# Minibinder variants against a Bacteroidales winged helix-turn-helix protein

The target is a winged helix-turn-helix domain-containing protein from Bacteroidales.

Target sequence: MLKNDIGINAGVIWQILSEQEQLSLREIGELTNYKDVMIFYALGWLAREHKIKFLIREDITYVELVNSFNERYY

Starting binder: SALTKKTQKKAKKQIKKINKFAKKFKKDRKPKYLEKFISALDQLIIVLNDRINSAPSKNKLEIALIVVTHVAKIIDLIDELLN

Modelled complex:
């Protein structure tokens, strides 16, 4: 089922992002070997769950997890 | 917007198809309507991704956010269709 495939691939990308902190769209493609269409399906899934954000560094668009380990300062 | 008029026109065409075949599939659970819905979604992403590749760097983030926002809304629609 398409929805199950998107969820599974979103989990893969989520895991890779937890390990690498930030990945460009190109790097996600290189690491997963997913087609661009499936990458965007998976990113839409993660965005719907409020798990990712986007940023630009050196004119490249990157993806990173929202609140991975970032702001636990006490 | 970071989209050209040509890209906006192509994207709107696919969004109309997505909504059309989602309604048809809700009404009549024929697999062909789901297949046409998925095909239109694939084409929307292709159109927007092509714009990302050709756009100036300052616009690429905005276009990527547009793509992901549309996909997120469409996944909600997929949930509704396959509930």
């Amino acid at each position: 089922m398409l929805k199950n495939d998107i969820g599974i691939n979103a989990g893969v990308i989520w895991q890779i992002l937890s390990e690498q902190e930030q990945l460009s769209l190109r790097e996600i493609g290189e690491l997963t070997n997913y087609k661009d269409v499936m990458i965007f399906y998976a990113l839409g899934w993660l965005a719907r769950e409020h798990k990712i954000k986007f940023l630009i560094r050196e004119d490249i668009t990157y993806v990173e997890l929202v609140n991975s380990f970032n702001e636990r300062y006490y | 917007s970071a989209l050209t008029k040509k890209t906006q026109k192509k994207a709107k065409k696919q969004i109309k198809k997505i909504n059309k075949f989602a309604k048809k599939f809700k009404k009549d659970r024929k697999p062909k309507y789901l297949e046409k819905f998925i095909s239109a979604l694939d084409q929307l992403i292709i159109v927007l991704n092509d714009r990302i590749n050709s756009a100036p760097s300052k616009n690429k983030l905005e276009i990527a956010l547009i793509v992901v926002t549309h996909v997120a809304k469409i996944i909600d629609l997929i949930d509704e269709l396959l509930n």

All structures and binding effects here are computed predictions, not measurements.

## D42K

D42K, in binder helix 2, is predicted to bind worse than the starting design, which remains the current lead. D42 hydrogen bonds to target Y41, and the variant has no reliable bound structure. Lysine cannot accept a hydrogen bond from the tyrosine hydroxyl, which may explain the loss.

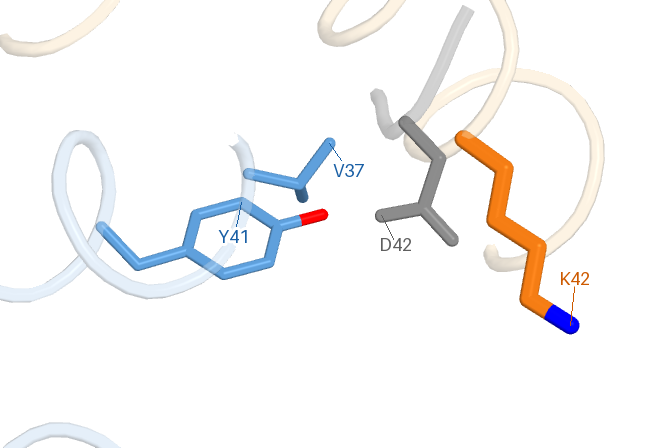
D42K overlaid on the earlier pose near target V37 and Y41, with the old side chain gray, the new one orange and target residues blue. Throughout, dashed lines are the polar contacts of just the one model drawn; the text follows the consensus of the predictions, so the two can differ.

## I45Y

Predicted affinity falls with I45Y. From helix 2, I45 rests against target V37, F40 and Y41, whereas the variant's placement is uncertain. Tyrosine may fit this hydrophobic patch less well than the compact, branched isoleucine.

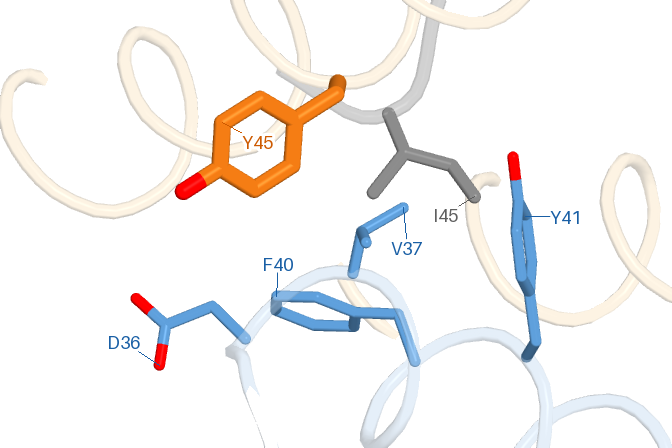
I45Y beside target D36, V37, F40 and Y41.

## V71W

V71W, in helix 3, is disfavored by the calculation. V71 lies against target Y41 and G44, and the variant yields no dependable complex. Glycine lets a neighboring helix approach closely, probably leaving too little room for tryptophan.

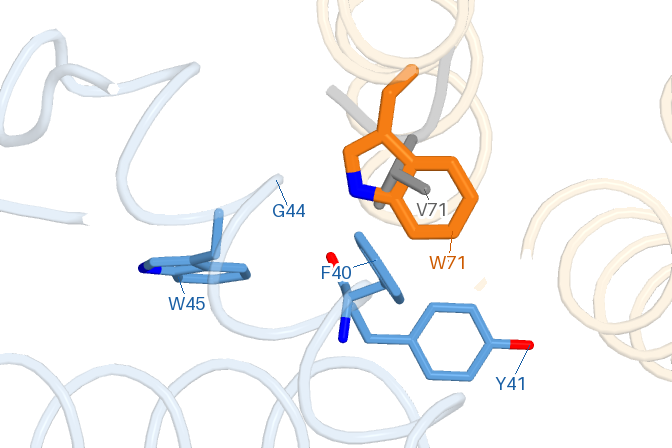
V71W overlaid on the earlier pose, with target F40, Y41, G44 and W45.

## L65K

L65K leaves predicted affinity about unchanged and is not kept. Lysine contacts target F54 from helix 3, as leucine does, and binder L61 gains contact with target L55. Lysine's hydrocarbon stem may be an adequate substitute here.

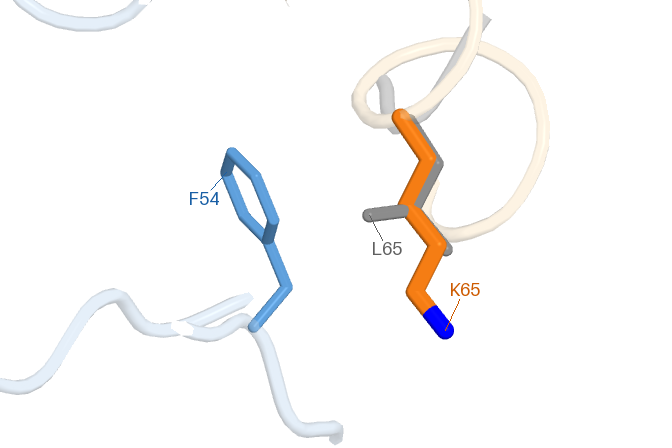
L65K next to target F54.

## I45M and S57K

Together, I45M and S57K come out behind in the prediction. In the current lead, I45 covers target V37, F40 and Y41, while S57 in helix 3 meets target D59. Lysine could in principle pair with that aspartate, but the new contacts are uncertain and neither mutation can be singled out.

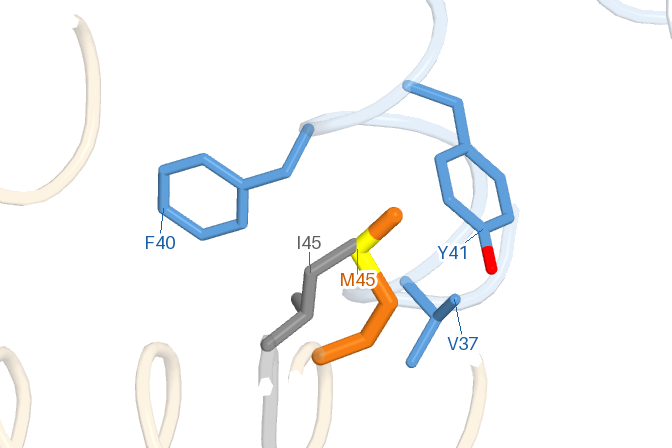
I45M overlaid on the earlier pose, with target V37, F40 and Y41.

## A72Y

The A72Y variant is predicted to bind worse. A72 in helix 3 sits against target R48, which forms salt bridges with binder D76 and D79. An aromatic ring could crowd this arrangement, although there is no trustworthy structure of the variant to confirm it.

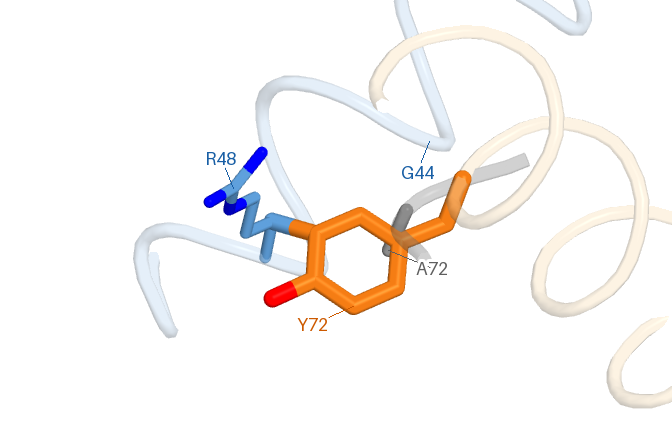
A72Y with target G44 and R48.

## V71I and A72V

The calculation disfavors V71I with A72V. The original residues face target Y41, G44 and R48, and their replacements cannot be placed reliably. Even modest added bulk may be too much along this stretch of helix 3, though either mutation could be responsible.

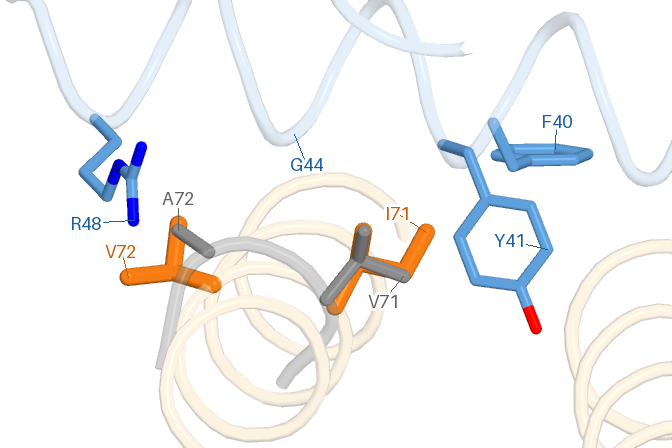
V71I and A72V facing target F40, Y41, G44 and R48.

## S57H and A72H

With S57H and A72H, predicted affinity falls. Rings replace the small side chains that meet target D59 and R48, respectively, and the binding geometry becomes uncertain. Crowding at position 72 would agree with A72Y, but S57H may also contribute.

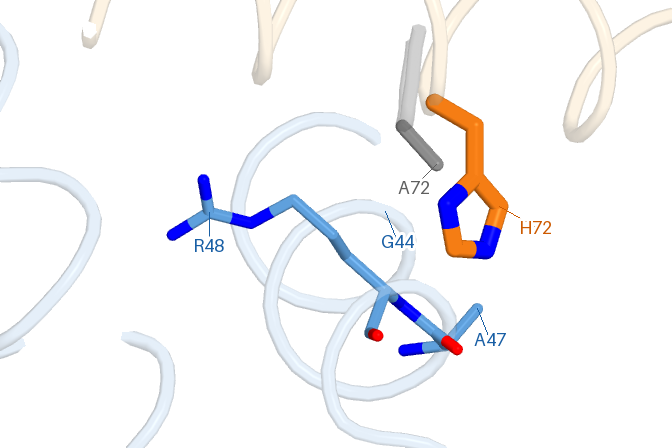
A72H overlaid on the earlier pose, with target G44, A47 and R48.

## L65F and A72M

L65F plus A72M comes out behind in the prediction. L65 touches target F54 and A72 touches target R48, but the variant settles into no convincing complex. This fits a preference for a small residue at 72 without separating it from the effect of L65F.

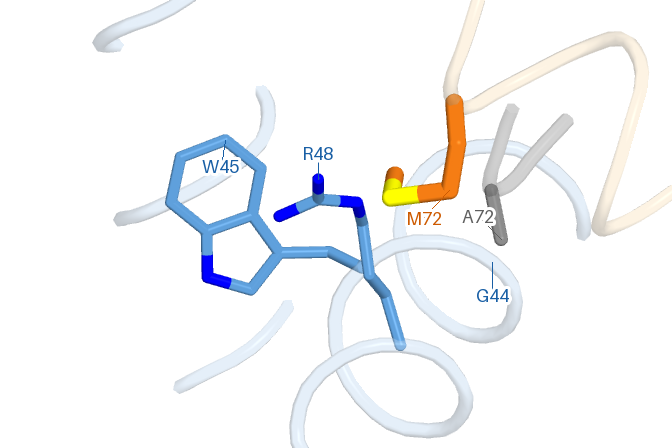
A72M near target G44, W45 and R48.

## S57A and L61F

The variant carrying S57A and L61F is predicted to bind worse. It removes a hydroxyl beside target D59 and enlarges the helix 3 leucine lying on target strand residues F54 and I56. Either could matter, and the modelled complex is too uncertain to say which.

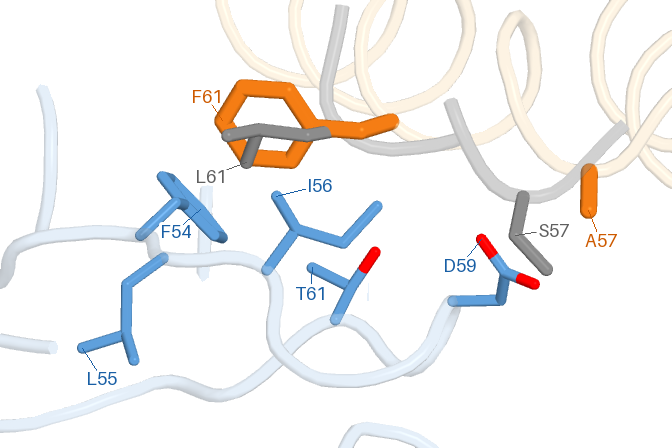
L61F and S57A with target F54, L55, I56, D59 and T61.

## D42N and V68L

D42N with V68L is disfavored by the calculation, so the starting design is still the current lead. D42 hydrogen bonds to target Y41, and V68 in helix 3 nestles against target L43 and F54. With no reliable pose for the variant, lost charge at 42 and crowding at 68 both remain plausible causes.

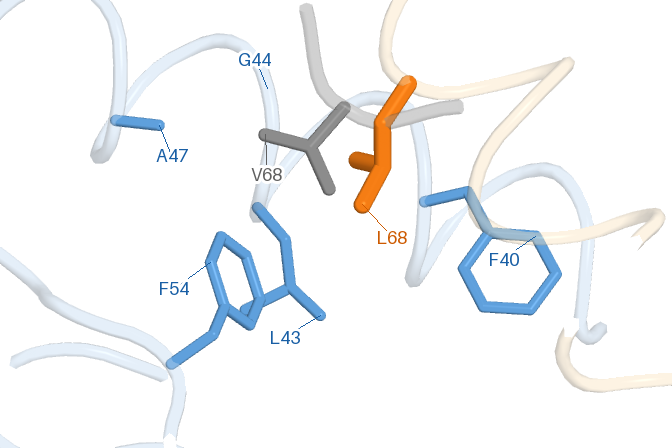
V68L among target F40, L43, G44, A47 and F54.

## V67L

Predicted affinity rises sharply with V67L, and this variant becomes the current lead. Both valine and leucine contact target F40 from helix 3, and binder L61 now also touches target L55. That extra contact brings no benefit in the L65K variant, so the likelier explanation is that the longer leucine covers the F40 ring better.

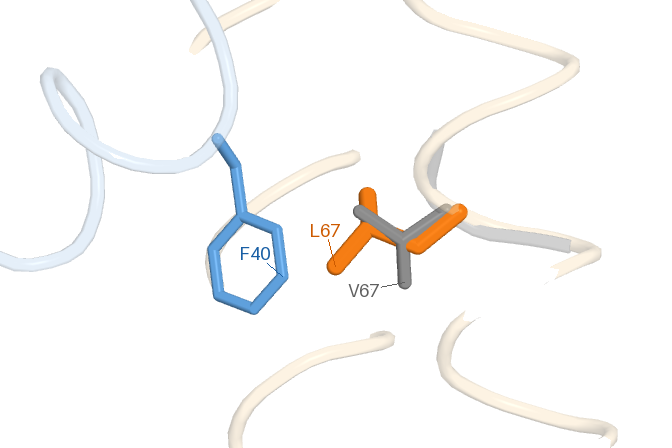
V67L against target F40.

## N53K and I78L

Adding N53K and I78L puts the variant ahead in the prediction, and both are carried forward. N53 in helix 2 has no consistent target partner, whereas K53 forms a salt bridge with target D36. In helix 3, I78 grazes target L2 and K3, and L78 grazes only the latter. Binder L61 loses its contact with target L55. The salt bridge is the most apparent explanation, although N53K is not tested alone.

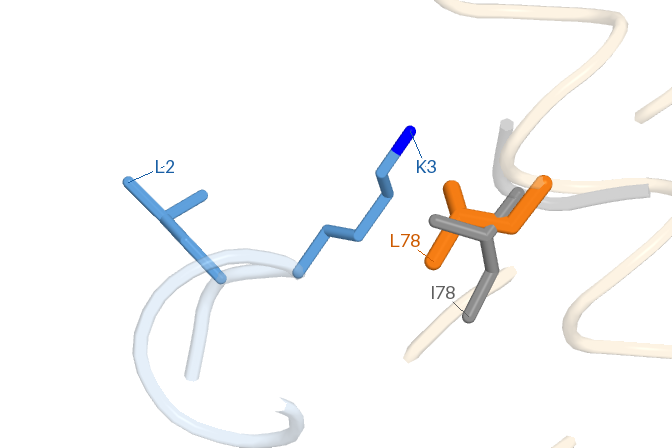
I78L near target L2 and K3.

## L61V

L61V comes out about level in the prediction and is not kept. Valine retains leucine's contacts with target F54 and I56 and adds target L55. Binder A64 gains contact with target F54 as binder L65 loses it, suggesting that the strand surface accepts several comparable packing arrangements.

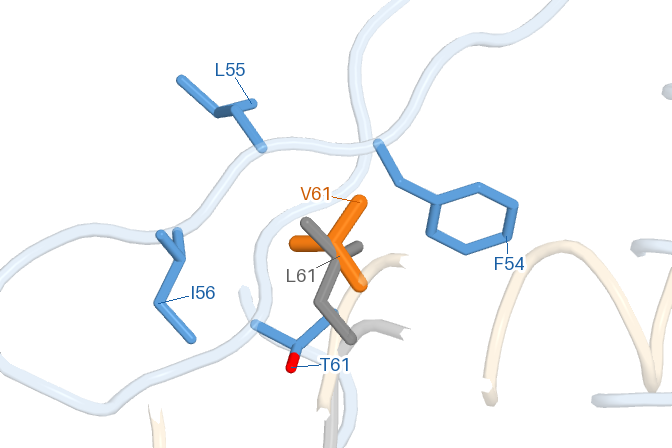
L61V with target F54, L55, I56 and T61.

## L67V and I75N

L67V with I75N is predicted to bind far worse, and the current lead stands. V67 still touches target F40, but it reverses a strongly favored mutation, which alone could explain much of the drop. I75 in helix 3 lies across target G44, W45 and R48; N75 keeps only R48, adding a hydrogen bond involving the backbone. Lost hydrophobic contact may carry a further cost.

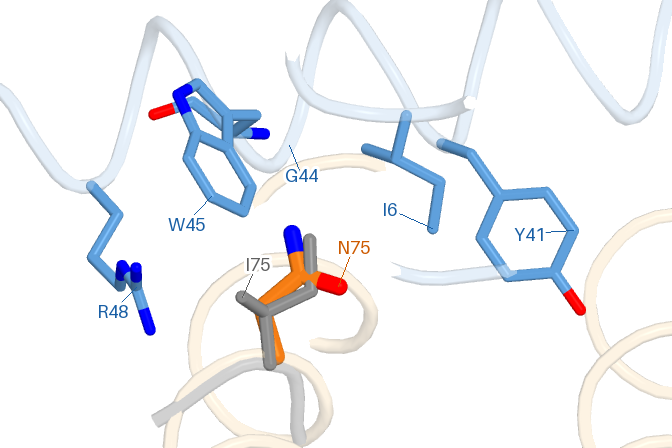
I75N among target I6, Y41, G44, W45 and R48.

## I52L and L65N

The calculation favors I52L with L65N, and both join the current lead. I52 in helix 2 rests on target F40, whereas L52 only brushes target L25, F40 and T61. Position 65 likewise loosens its contact with target F54.

Elsewhere, binder D42 gains target V37, and binder K60 gains target I56 and D59. Binder L61, V68 and A72 lose contacts with target I56, F40 and G44, respectively. The helices may settle differently, but these contacts do not clearly explain the gain or assign it to either mutation.

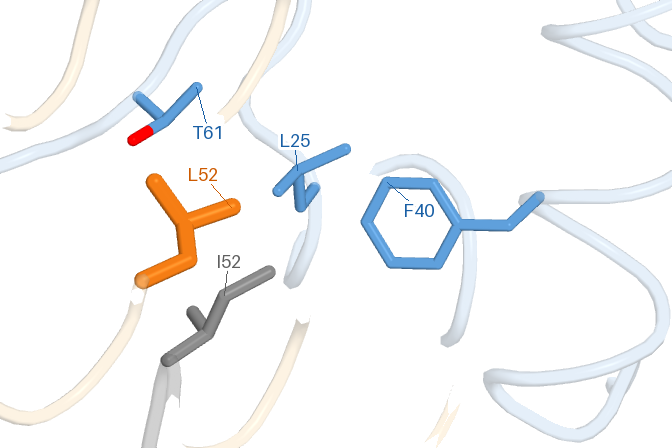
I52L near target L25, F40 and T61.

## I45M and K60R

Predicted affinity falls steeply with I45M and K60R, and neither is kept. M45 still meets target V37, F40 and Y41. In helix 3, K60 lies against target I56 and D59, while R60 forms a salt bridge with D59 and hydrogen bonds to its backbone. Binder L61 gains target L55 and I56, but binder D42 and I46 lose target V37.

Methionine may disturb the seating of helix 2, consistent with the other losses involving position 45, though a cost from K60R cannot be excluded.

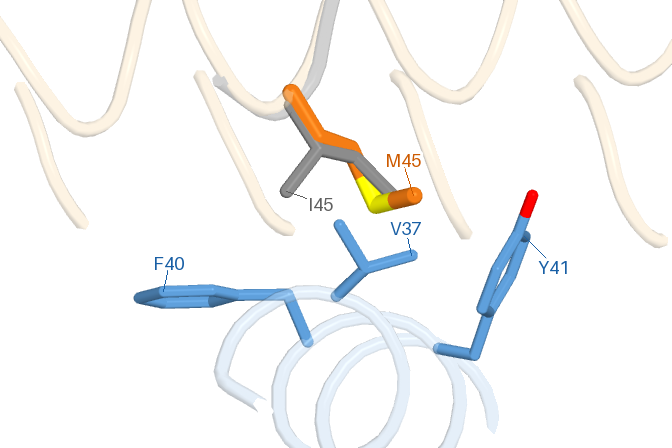
I45M beside target V37, F40 and Y41.

## The final design

The best design carries I52L, N53K, L65N, V67L and I78L. It is predicted to bind far better than the start, with a confidently modelled interface.

Final sequence: SALTKKTQKKAKKQIKKINKFAKKFKKDRKPKYLEKFISALDQLIIVLNDRLKSAPSKNKLEIANILVTHVAKIIDLLDELLN

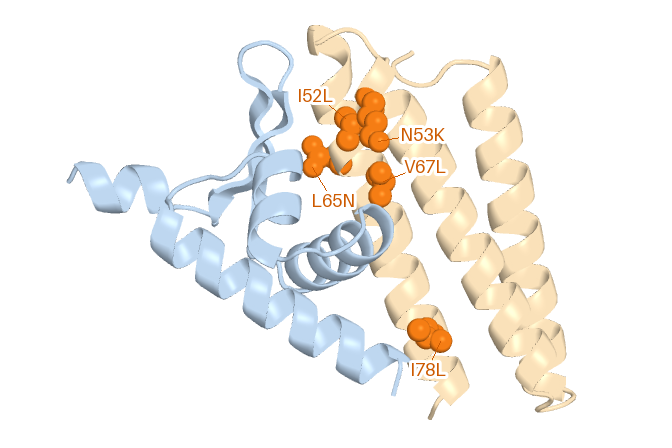
The final complex, with the target pale blue, the binder pale orange and side chains that differ from the start as orange spheres.

## What this target wants from a binder

The predictions favor aliphatic side chains from helices 2 and 3 around target V37, F40, Y41 and L43, supplied by binder I45, L67 and V68. Leucine at 67 is the only improvement isolated by a single mutation. Near target G44, W45 and R48, they favor compact V71 and small A72 alongside hydrophobic I75, although the contribution of I75 is not isolated.

Polar partners border this core in the favored design. Binder D42 and N49 hydrogen bond to target Y41 and D36, respectively, while binder K53, D76 and D79 form salt bridges with target D36, R48 and K3. Positions facing the target's strand surface are more forgiving, tolerating valine at 61 and polar residues at 65.

The predictions argue against lysine at 42 and large aromatics at 45, 71 and 72. Methionine at 45 and other enlargements at 72 are also suspect, though that evidence comes only from paired mutations.